The starting design was a 94-residue minibinder modelled against a 4'-phosphopantetheinyl transferase domain-containing protein from Limnohabitans sp. Jir72.

Target sequence: MALDLECIDPAQEIVFQQFVDSDELQSIRSSLSGLTHLEQISLIWTCKEALGKVMGCGLTVPSDFLAVAGAEPSLCFEQPQGSVSGWRGLFRNCPQFSWYAWKLEDYWLTVVAPAQSRLIFISPSL

Starting design: SFFSSKGVSLVIRDIKRKKGKVYALISFEVDDEDDEFPPTISFFLNHMYLILEFDEDDLDENKDYFSFFDDDFDDDDDDDDIDYSKILTAYLNQ

The predicted pose of the binder on its target:
Amino acid sequence: MALDLECIDPAQEIVFQQFVDSDELQSIRSSLSGLTHLEQISLIWTCKEALGKVMGCGLTVPSDFLAVAGAEPSLCFEQPQGSVSGWRGLFRNCPQFSWYAWKLEDYWLTVVAPAQSRLIFISPSL
Amino acid sequence: SFFSSKGVSLVIRDIKRKKGKVYALISFEVDDEDDEFPPTISFFLNHMYLILEFDEDDLDENKDYFSFFDDDFDDDDDDDDIDYSKILTAYLNQ
């Protein structure tokens, strides 16, 4: 289980684009249709970073091996500052893992966990 | 990549079993003392938790994927100002 926290940075768009193939982007696009292209490719980047940490390989594996496969809305959480939108999905070549991602302003917080598990956000008694 | 790493990690704070399931309470911890996050991100990291839920049978069959569940974990968290066991118990009782 590992996390990645990345800024959605316009200066990184060209770099992130090089790590995202068209098939994986299309696999998530309908569920994330309210997000910009930069937000979508930044999400995929954070999923790959987190998966690489789980597998202990870092970025030594080709990026298309780490490709995401589909996305769906996950449990959203409301708090005094507003609601937090979340998504979950799978990986093309690593079906034993799933990803969860939450958009926090201009950041993605992404967690990769075993596929048999479920992640739930809570705010205790706030 | 490491040059963009901010040193945020997941920390298992408590583990409980209920009705054939295992529940792990997980907090965020900032490891890099030089990192500054926007106030909203800092609030999130300091006030929110994850609960990892899975079937108890999956723990026994998939030990390699759940190797972070070590029985030694439960001994040392009483020194914190936060009572994580109460947080997880309150979640399980709702």
């Amino acid at each position: 289980m590992a996390l990645d926290l990345e800024c959605i940075d316009p200066a990184q768009e060209i770099v992130f684009q090089q790590f995202v193939d068209s098939d994986e982007l299309q696999s998530i696009r309908s569920s994330l249709s309210g997000l910009t292209h930069l937000e979508q490719i930044s999400l995929i980047w954070t999923c790959k970073e987190a998966l690489g940490k789980v597998m202990g390989c870092g970025l030594t594996v080709p990026s298309d091996f780490l490709a995401v496969a589909g996305a769906e809305p996950s449990l959203c959480f409301e708090q005094p500052q507003g609601s937090v939108s979340g998504w979950r999905g799978l990986f093309r070549n690593c079906p034993q893992f799933s990803w969860y991602a939450w958009k926090l302003e201009d950041y993605w917080l992404t967690v990769v966990a075993p596929a048999q598990s479920r992640l739930i956000f809570i705010s205790p008694s706030l | 990549s490491f040059f963009s790493s901010k040193g945020v990690s997941l920390v298992i704070r408590d583990i409980k079993r209920k009705k054939g399931k295992v529940y792990a309470l997980i907090s965020f911890e900032v490891d890099d003392e030089d990192d500054e996050f926007p106030p909203t991100i800092s609030f999130f990291l300091n006030h929110m938790y994850l609960i990892l839920e899975f079937d108890e049978d999956d723990l026994d069959e998939n030990k390699d994927y759940f190797s972070f569940f070590d029985d030694d974990f439960d001994d040392d968290d009483d020194d914190d100002d936060i009572d994580y066991s109460k947080i997880l118990t309150a979640y399980l009782n709702q």

The binder's third strand paired with the target's edge strand through backbone hydrogen bonds from Tyr49, Ile51 and Glu53 to target Ile122, Ile120 and Arg118, respectively. Glu53 also formed a salt bridge with that arginine. Binder Phe28 and first-helix residues Ile41 and Phe44 covered a hydrophobic patch comprising target Leu104, Tyr107, Leu109 and Phe121, while the first strand lay against target Met1 and Leu3. All structures and effects were computed, with outcomes judged from interface scores rather than experiments.

The first variant changed leucine 45 to arginine, isoleucine 51 to methionine, leucine 52 to phenylalanine and glutamate 53 to lysine, giving a large predicted loss. Strand pairing survived, and Phe52 reached target Val111 and Ala113. However, Lys53 replaced the salt bridge with a like charge beside target Arg118, a plausible source of repulsion. The starting design remained the running best.

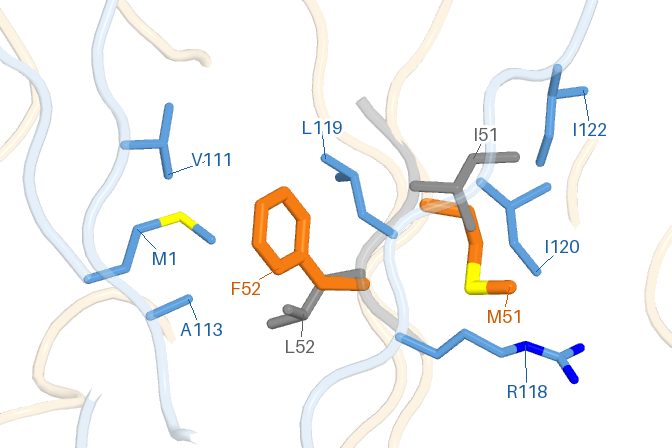
Leucine 52 to phenylalanine and isoleucine 51 to methionine near target Val111, Leu119 and Ile120, with old side chains gray, new ones orange and target residues blue. Dashes in these pictures mark polar contacts in a single prediction; the text follows the consensus of the predictions, so the two can differ.

Substituting serine 9 to arginine, leucine 10 to tyrosine, leucine 25 to proline and isoleucine 41 to leucine was predicted to impair binding. Tyr10 added a hydrogen bond to the backbone of target Met1, but binder Phe28 lost target Phe121. Proline lacks a backbone amide hydrogen and may have disturbed the second strand, which carries Phe28.

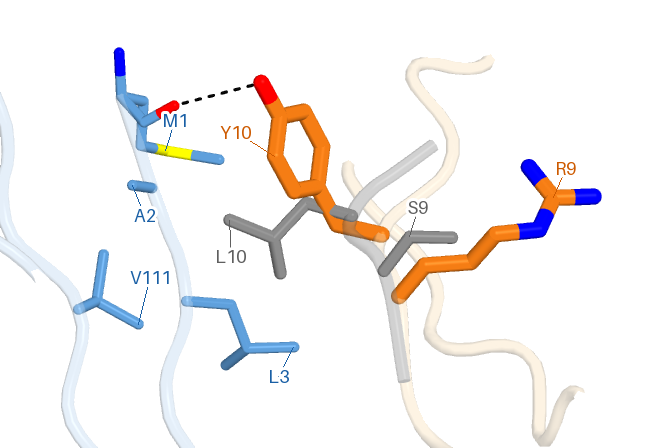
Leucine 10 to tyrosine and serine 9 to arginine beside target Met1, Leu3 and Val111.

A variant with lysine 21 to phenylalanine, threonine 40 to serine, methionine 48 to asparagine and leucine 52 to methionine was superior by the score. Asn48, in the loop before the third strand, gave up target Phe77 but packed against target Phe121 and hydrogen-bonded to Ser123. Flexible Met52 retained target Ser117 and Leu119 while reaching Met1. Ser40 preserved the hydrogen bond to target Glu105, and position 21 stayed off the interface. The new contacts may explain the gain, although no substitution was isolated. This became the running best.

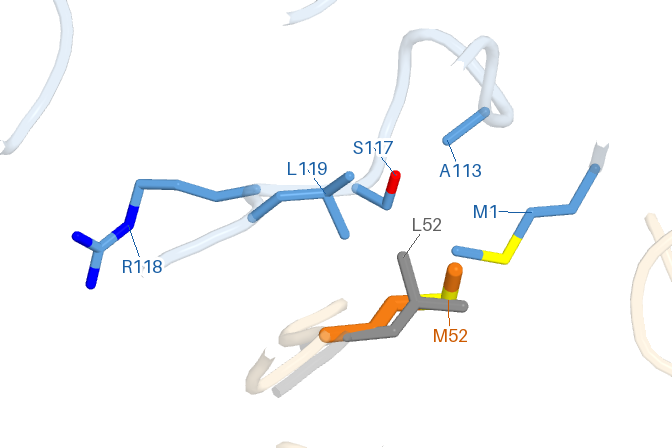
Leucine 52 to methionine among target Met1, Ser117 and Leu119.

Changing serine 5 to phenylalanine, phenylalanine 28 to methionine, phenylalanine 54 to histidine and phenylalanine 66 to tryptophan was predicted to be severely damaging. The binder could not be placed reliably, so the cause was uncertain. The substitutions removed the Ser5 hydroxyl, at a position hydrogen-bonded to target Lys53, and the Phe28 ring that had covered target Leu109 and Phe121.

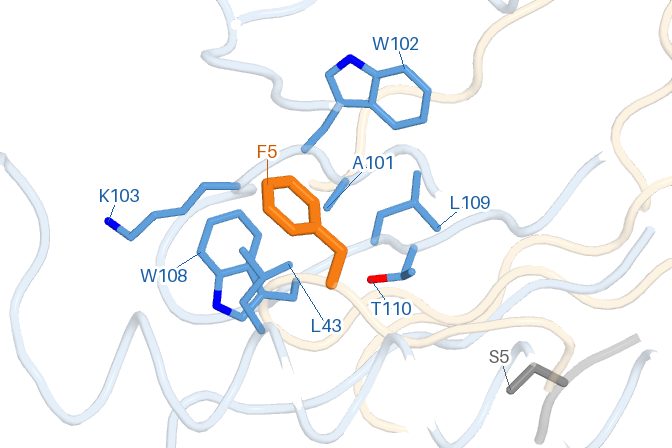
Serine 5 to phenylalanine, overlaid on the earlier pose near target Trp102, Trp108 and Leu109.

Phenylalanine 28 to arginine, isoleucine 41 to leucine, tyrosine 49 to tryptophan and isoleucine 51 to valine together were expected to reduce affinity sharply. The backbone hydrogen bonds held, but Trp49 no longer packed against target Ile122, and Arg28 made no persistent contact. A charged side chain probably could not replace the ring on hydrophobic target Leu109 and Phe121.

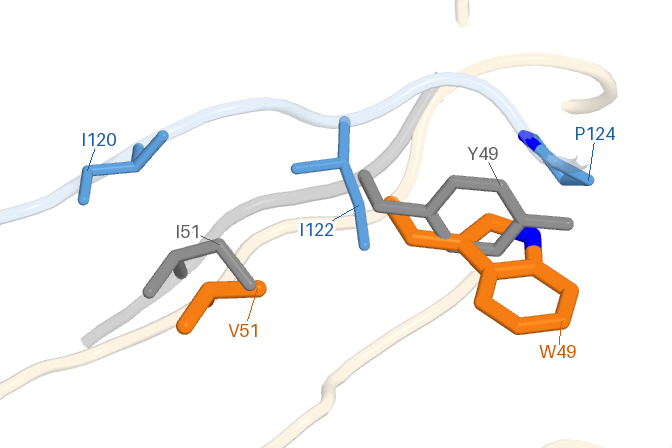
Tyrosine 49 to tryptophan and isoleucine 51 to valine along target Ile120, Ile122 and Pro124.

The combination of leucine 10 to phenylalanine, leucine 25 to glutamate, phenylalanine 44 to tyrosine and asparagine 48 to tyrosine was inferior by the score. Phe10 extended to target Ala2 and Val111, and Tyr48 exchanged the hydrogen bond with target Ser123 for one with Gln79. Tyr44 lost target Phe77, while the binder's fourth helix lost target Ile122 and Pro124. The larger rings may have rearranged the packing without improving it.

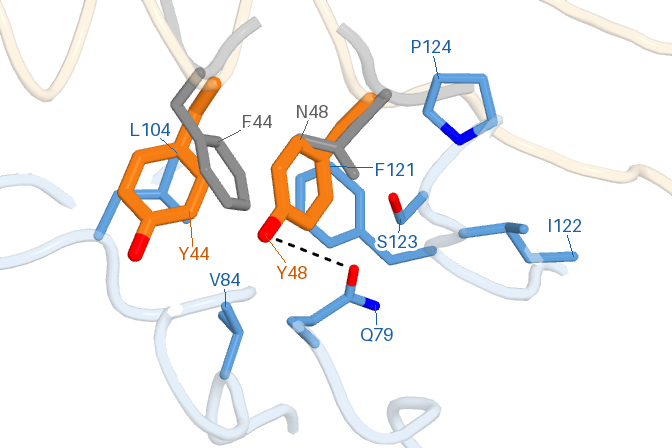
Asparagine 48 to tyrosine and phenylalanine 44 to tyrosine near target Gln79, Leu104 and Ser123.

Phenylalanine 37 to leucine, isoleucine 41 to leucine, histidine 47 to asparagine and isoleucine 51 to valine were predicted to be tolerated, with essentially no change. Leu37 kept target Leu5 and Tyr107, Leu41 kept target Leu104 and Tyr107, and Val51 maintained strand pairing. Position 47 remained peripheral. Hydrophobic coverage thus appeared to be preserved, and the running best stood.

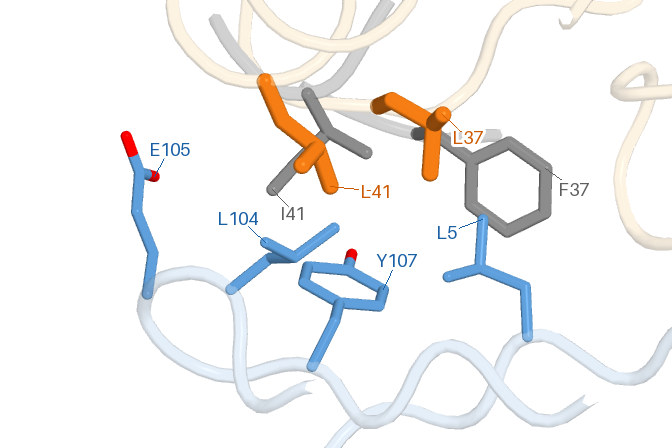
Isoleucine 41 to leucine and phenylalanine 37 to leucine against target Leu5, Leu104 and Tyr107.

A variant carrying phenylalanine 3 to methionine, tyrosine 49 to valine, asparagine 62 to histidine and tyrosine 91 to valine gave a predicted loss. Val49 retained the backbone bond and packing of the tyrosine. Val91, in the fourth helix, was apparently too short to reach target Ile120 and Ile122. Contacts with target Pro114 and Gln116 also diminished.

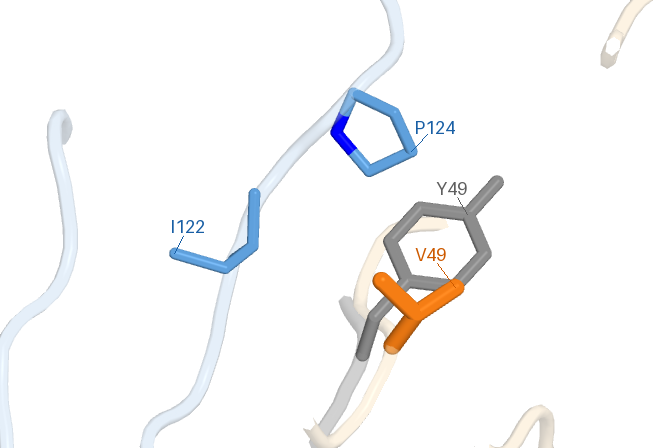
Tyrosine 49 to valine beside target Ile122 and Pro124.

Changing glutamate 36 to asparagine, isoleucine 41 to arginine, leucine 45 to tyrosine and phenylalanine 54 to histidine was predicted to impair binding severely. No dependable binding arrangement emerged. Ile41 had rested on target Leu104, Glu105 and Tyr107, and Leu45 had bordered the same patch. Added charge and bulk may have been unsuitable on this largely hydrophobic surface.

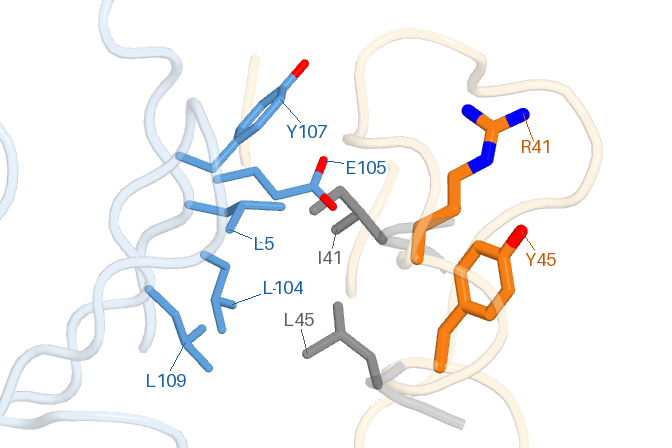
Isoleucine 41 to arginine and leucine 45 to tyrosine near target Leu5, Leu104, Tyr107 and Leu109.

Serine 4 to threonine, phenylalanine 28 to leucine, phenylalanine 44 to methionine and isoleucine 51 to serine produced a large predicted loss. The complex was too uncertain for contacts to be assigned. Both rings had covered hydrophobic target residues, and Ile51 had packed against target Ile122. Serine offers less nonpolar surface and favors strands less, which may have contributed.

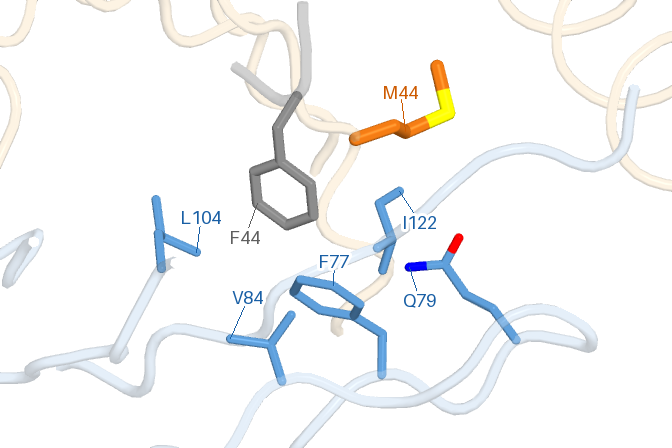
Phenylalanine 44 to methionine, superimposed on the earlier pose near target Phe77, Val84 and Leu104.

The variant with phenylalanine 44 to valine, leucine 45 to valine, glutamate 53 to glutamine and phenylalanine 54 to tyrosine was far inferior by the score. Its position on the target was unresolved. Neutral glutamine could not reproduce the salt bridge to target Arg118, and two adjacent valines may have destabilized the first helix.

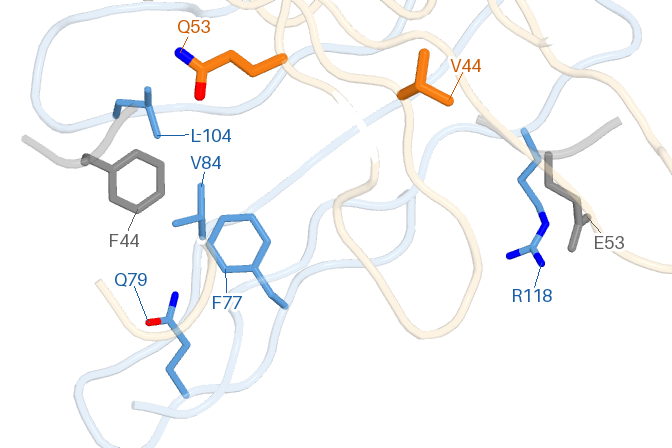
Glutamate 53 to glutamine and phenylalanine 44 to valine, laid onto the earlier pose with target Phe77, Leu104 and Arg118.

Substituting serine 4 to lysine, aspartate 35 to proline, isoleucine 51 to valine and phenylalanine 66 to leucine left predicted binding about the same. Val51 again kept its backbone bond to target Ile120 and its packing against Ile122. Leu66 lost target Pro114, while binder Ser5 and Lys6 gained contacts around target Asp4 and Leu5, possibly in compensation. The variant was not carried forward.

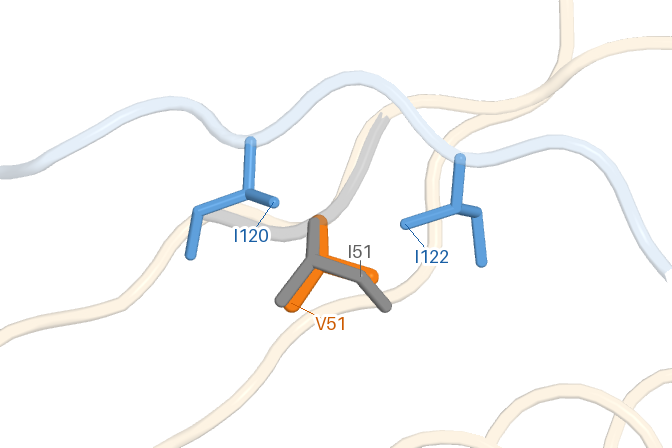
Isoleucine 51 to valine beside target Ile120 and Ile122.

Serine 9 to aspartate, leucine 10 to lysine, isoleucine 41 to leucine and methionine 52 to arginine were expected to reduce affinity greatly. Arg52 hydrogen-bonded to target Ser117 but lost Met1, and Lys10 lost target Leu3. Binder Phe3 and Ser5 also lost packing against the target's N-terminus, suggesting that this nonpolar region accommodated the added charges poorly.

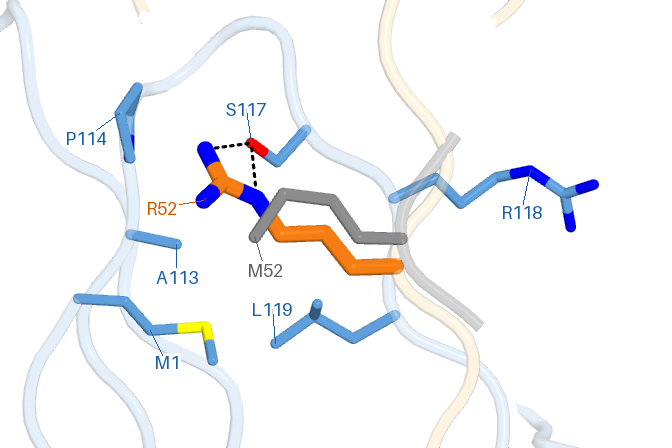
Methionine 52 to arginine near target Met1, Pro114, Ser117 and Leu119.

Serine 9 to glutamate, phenylalanine 44 to leucine, aspartate 64 to serine and tyrosine 91 to phenylalanine were predicted to be highly damaging. No trustworthy complex was obtained. Positions 44 and 91 stayed hydrophobic, and the other two had made little or no contact, so the earlier contacts did not explain the result.

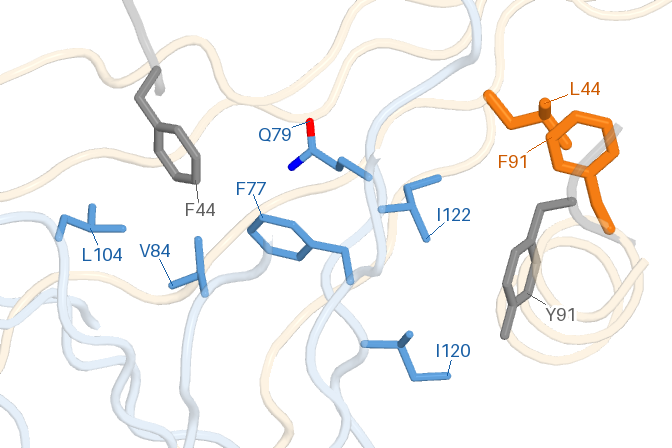
Phenylalanine 44 to leucine and tyrosine 91 to phenylalanine, overlaid on the earlier pose near target Phe77, Leu104, Ile120 and Ile122.

Combining leucine 10 to lysine, leucine 25 to methionine, isoleucine 51 to valine and methionine 52 to leucine was predicted to impair binding. Lys10 still touched target Met1 and Leu3, but Leu52 lost target Ser117. Binder Phe3 lost target Met1, and binder Ser5 lost target Leu3 and Lys53. As in the previous Lys10 variant, the binder's N-terminal loop appeared to loosen.

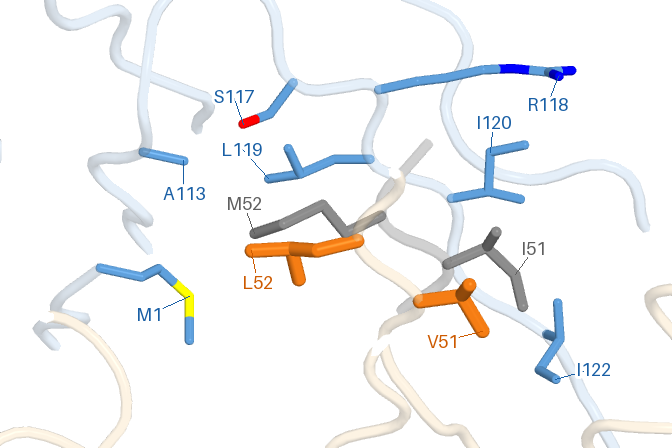
Methionine 52 to leucine and isoleucine 51 to valine along target Ser117, Leu119, Ile120 and Ile122.

Phenylalanine 44 to tryptophan, leucine 45 to phenylalanine, histidine 47 to leucine and isoleucine 87 to leucine gave a large predicted loss. The binding geometry could not be established. Two enlarged neighbors in the first helix may have crowded the surface around target Leu104 and Leu109.

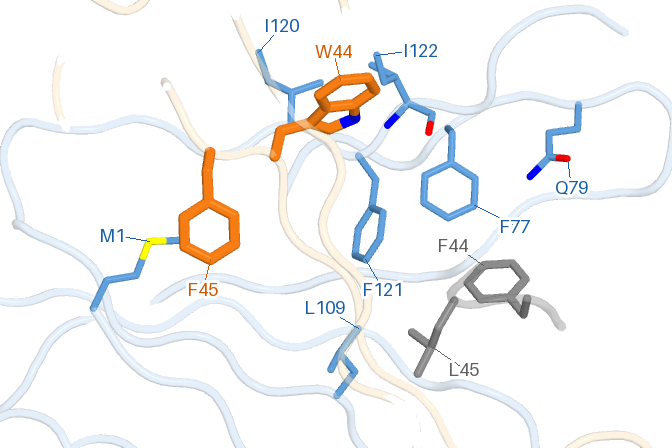
Phenylalanine 44 to tryptophan and leucine 45 to phenylalanine, superimposed on the earlier pose near target Phe77, Leu109 and Phe121.

Isoleucine 41 to leucine, phenylalanine 44 to isoleucine, leucine 50 to isoleucine and tyrosine 65 to glutamate together were expected to enhance affinity. Leu41 added target Leu5, while Ile44 gave up target Phe77 and Val84 but kept Leu104 and gained Glu105. Ile50, in the third strand, kept target Trp102 and exchanged Phe121 for Leu119. Glu65, in the third helix, retained target Phe97 and Pro114 and added Gln96. A better fit of the aliphatic side chains was plausible, but Leu41 had also appeared in neutral and inferior variants, and no substitution could be credited alone. All four were carried forward.

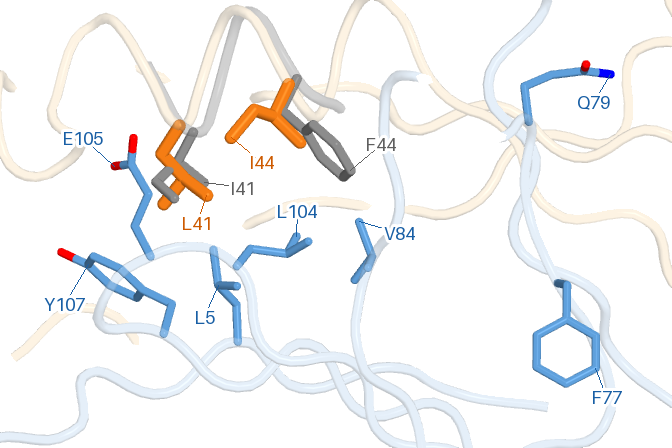
Isoleucine 41 to leucine and phenylalanine 44 to isoleucine near target Leu5, Leu104, Glu105 and Tyr107.

That variant was the best overall, superior to the start by the score and with a confidently predicted interface. It carried Phe21, Ser40, Leu41, Ile44, Asn48, Ile50, Met52 and Glu65.

Final design: SFFSSKGVSLVIRDIKRKKGFVYALISFEVDDEDDEFPPSLSFILNHNYIIMEFDEDDLDENKDEFSFFDDDFDDDDDDDDIDYSKILTAYLNQ

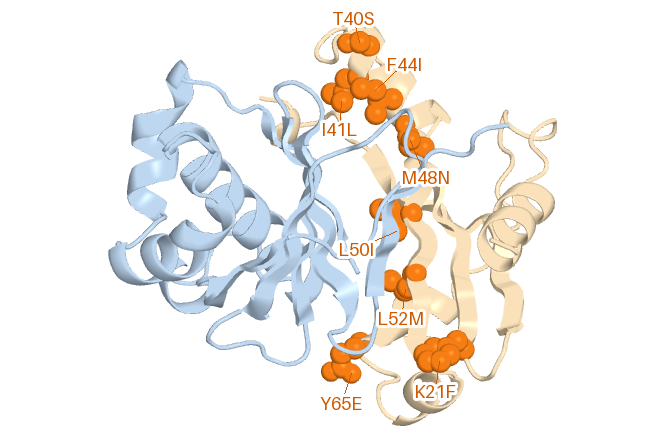
The final complex, with the target pale blue, the binder pale orange and side chains differing from the start as orange spheres.

For this target, the predictions favored a binder strand paired with target Arg118 to Ile122, with Tyr49, isoleucine or valine at 51, and acidic Glu53 facing the arginine. On the strand's other face, they favored Ile50 against target Trp102 and Leu119, and Met52 reaching target Met1. Hydrophobic coverage came from Leu10 at the target's N-terminus, Phe28 on target Leu109 and Phe121, Leu41 and Ile44 around target Leu104, and Tyr91 over target Ile120 and Ile122. Small polar Ser40 and Asn48 supplied hydrogen bonds to target Glu105 and Ser123.

The predictions disfavored variants with positive charge at binder positions 10, 28, 41, 45, 52 or 53. Every variant replacing Phe28, Leu45, Glu53 or Phe54 showed a large predicted loss. Position 44 appeared to need more than hydrophobicity, since only phenylalanine and isoleucine occurred in favored designs. Because substitutions were always combined, these preferences remain inferences about individual positions.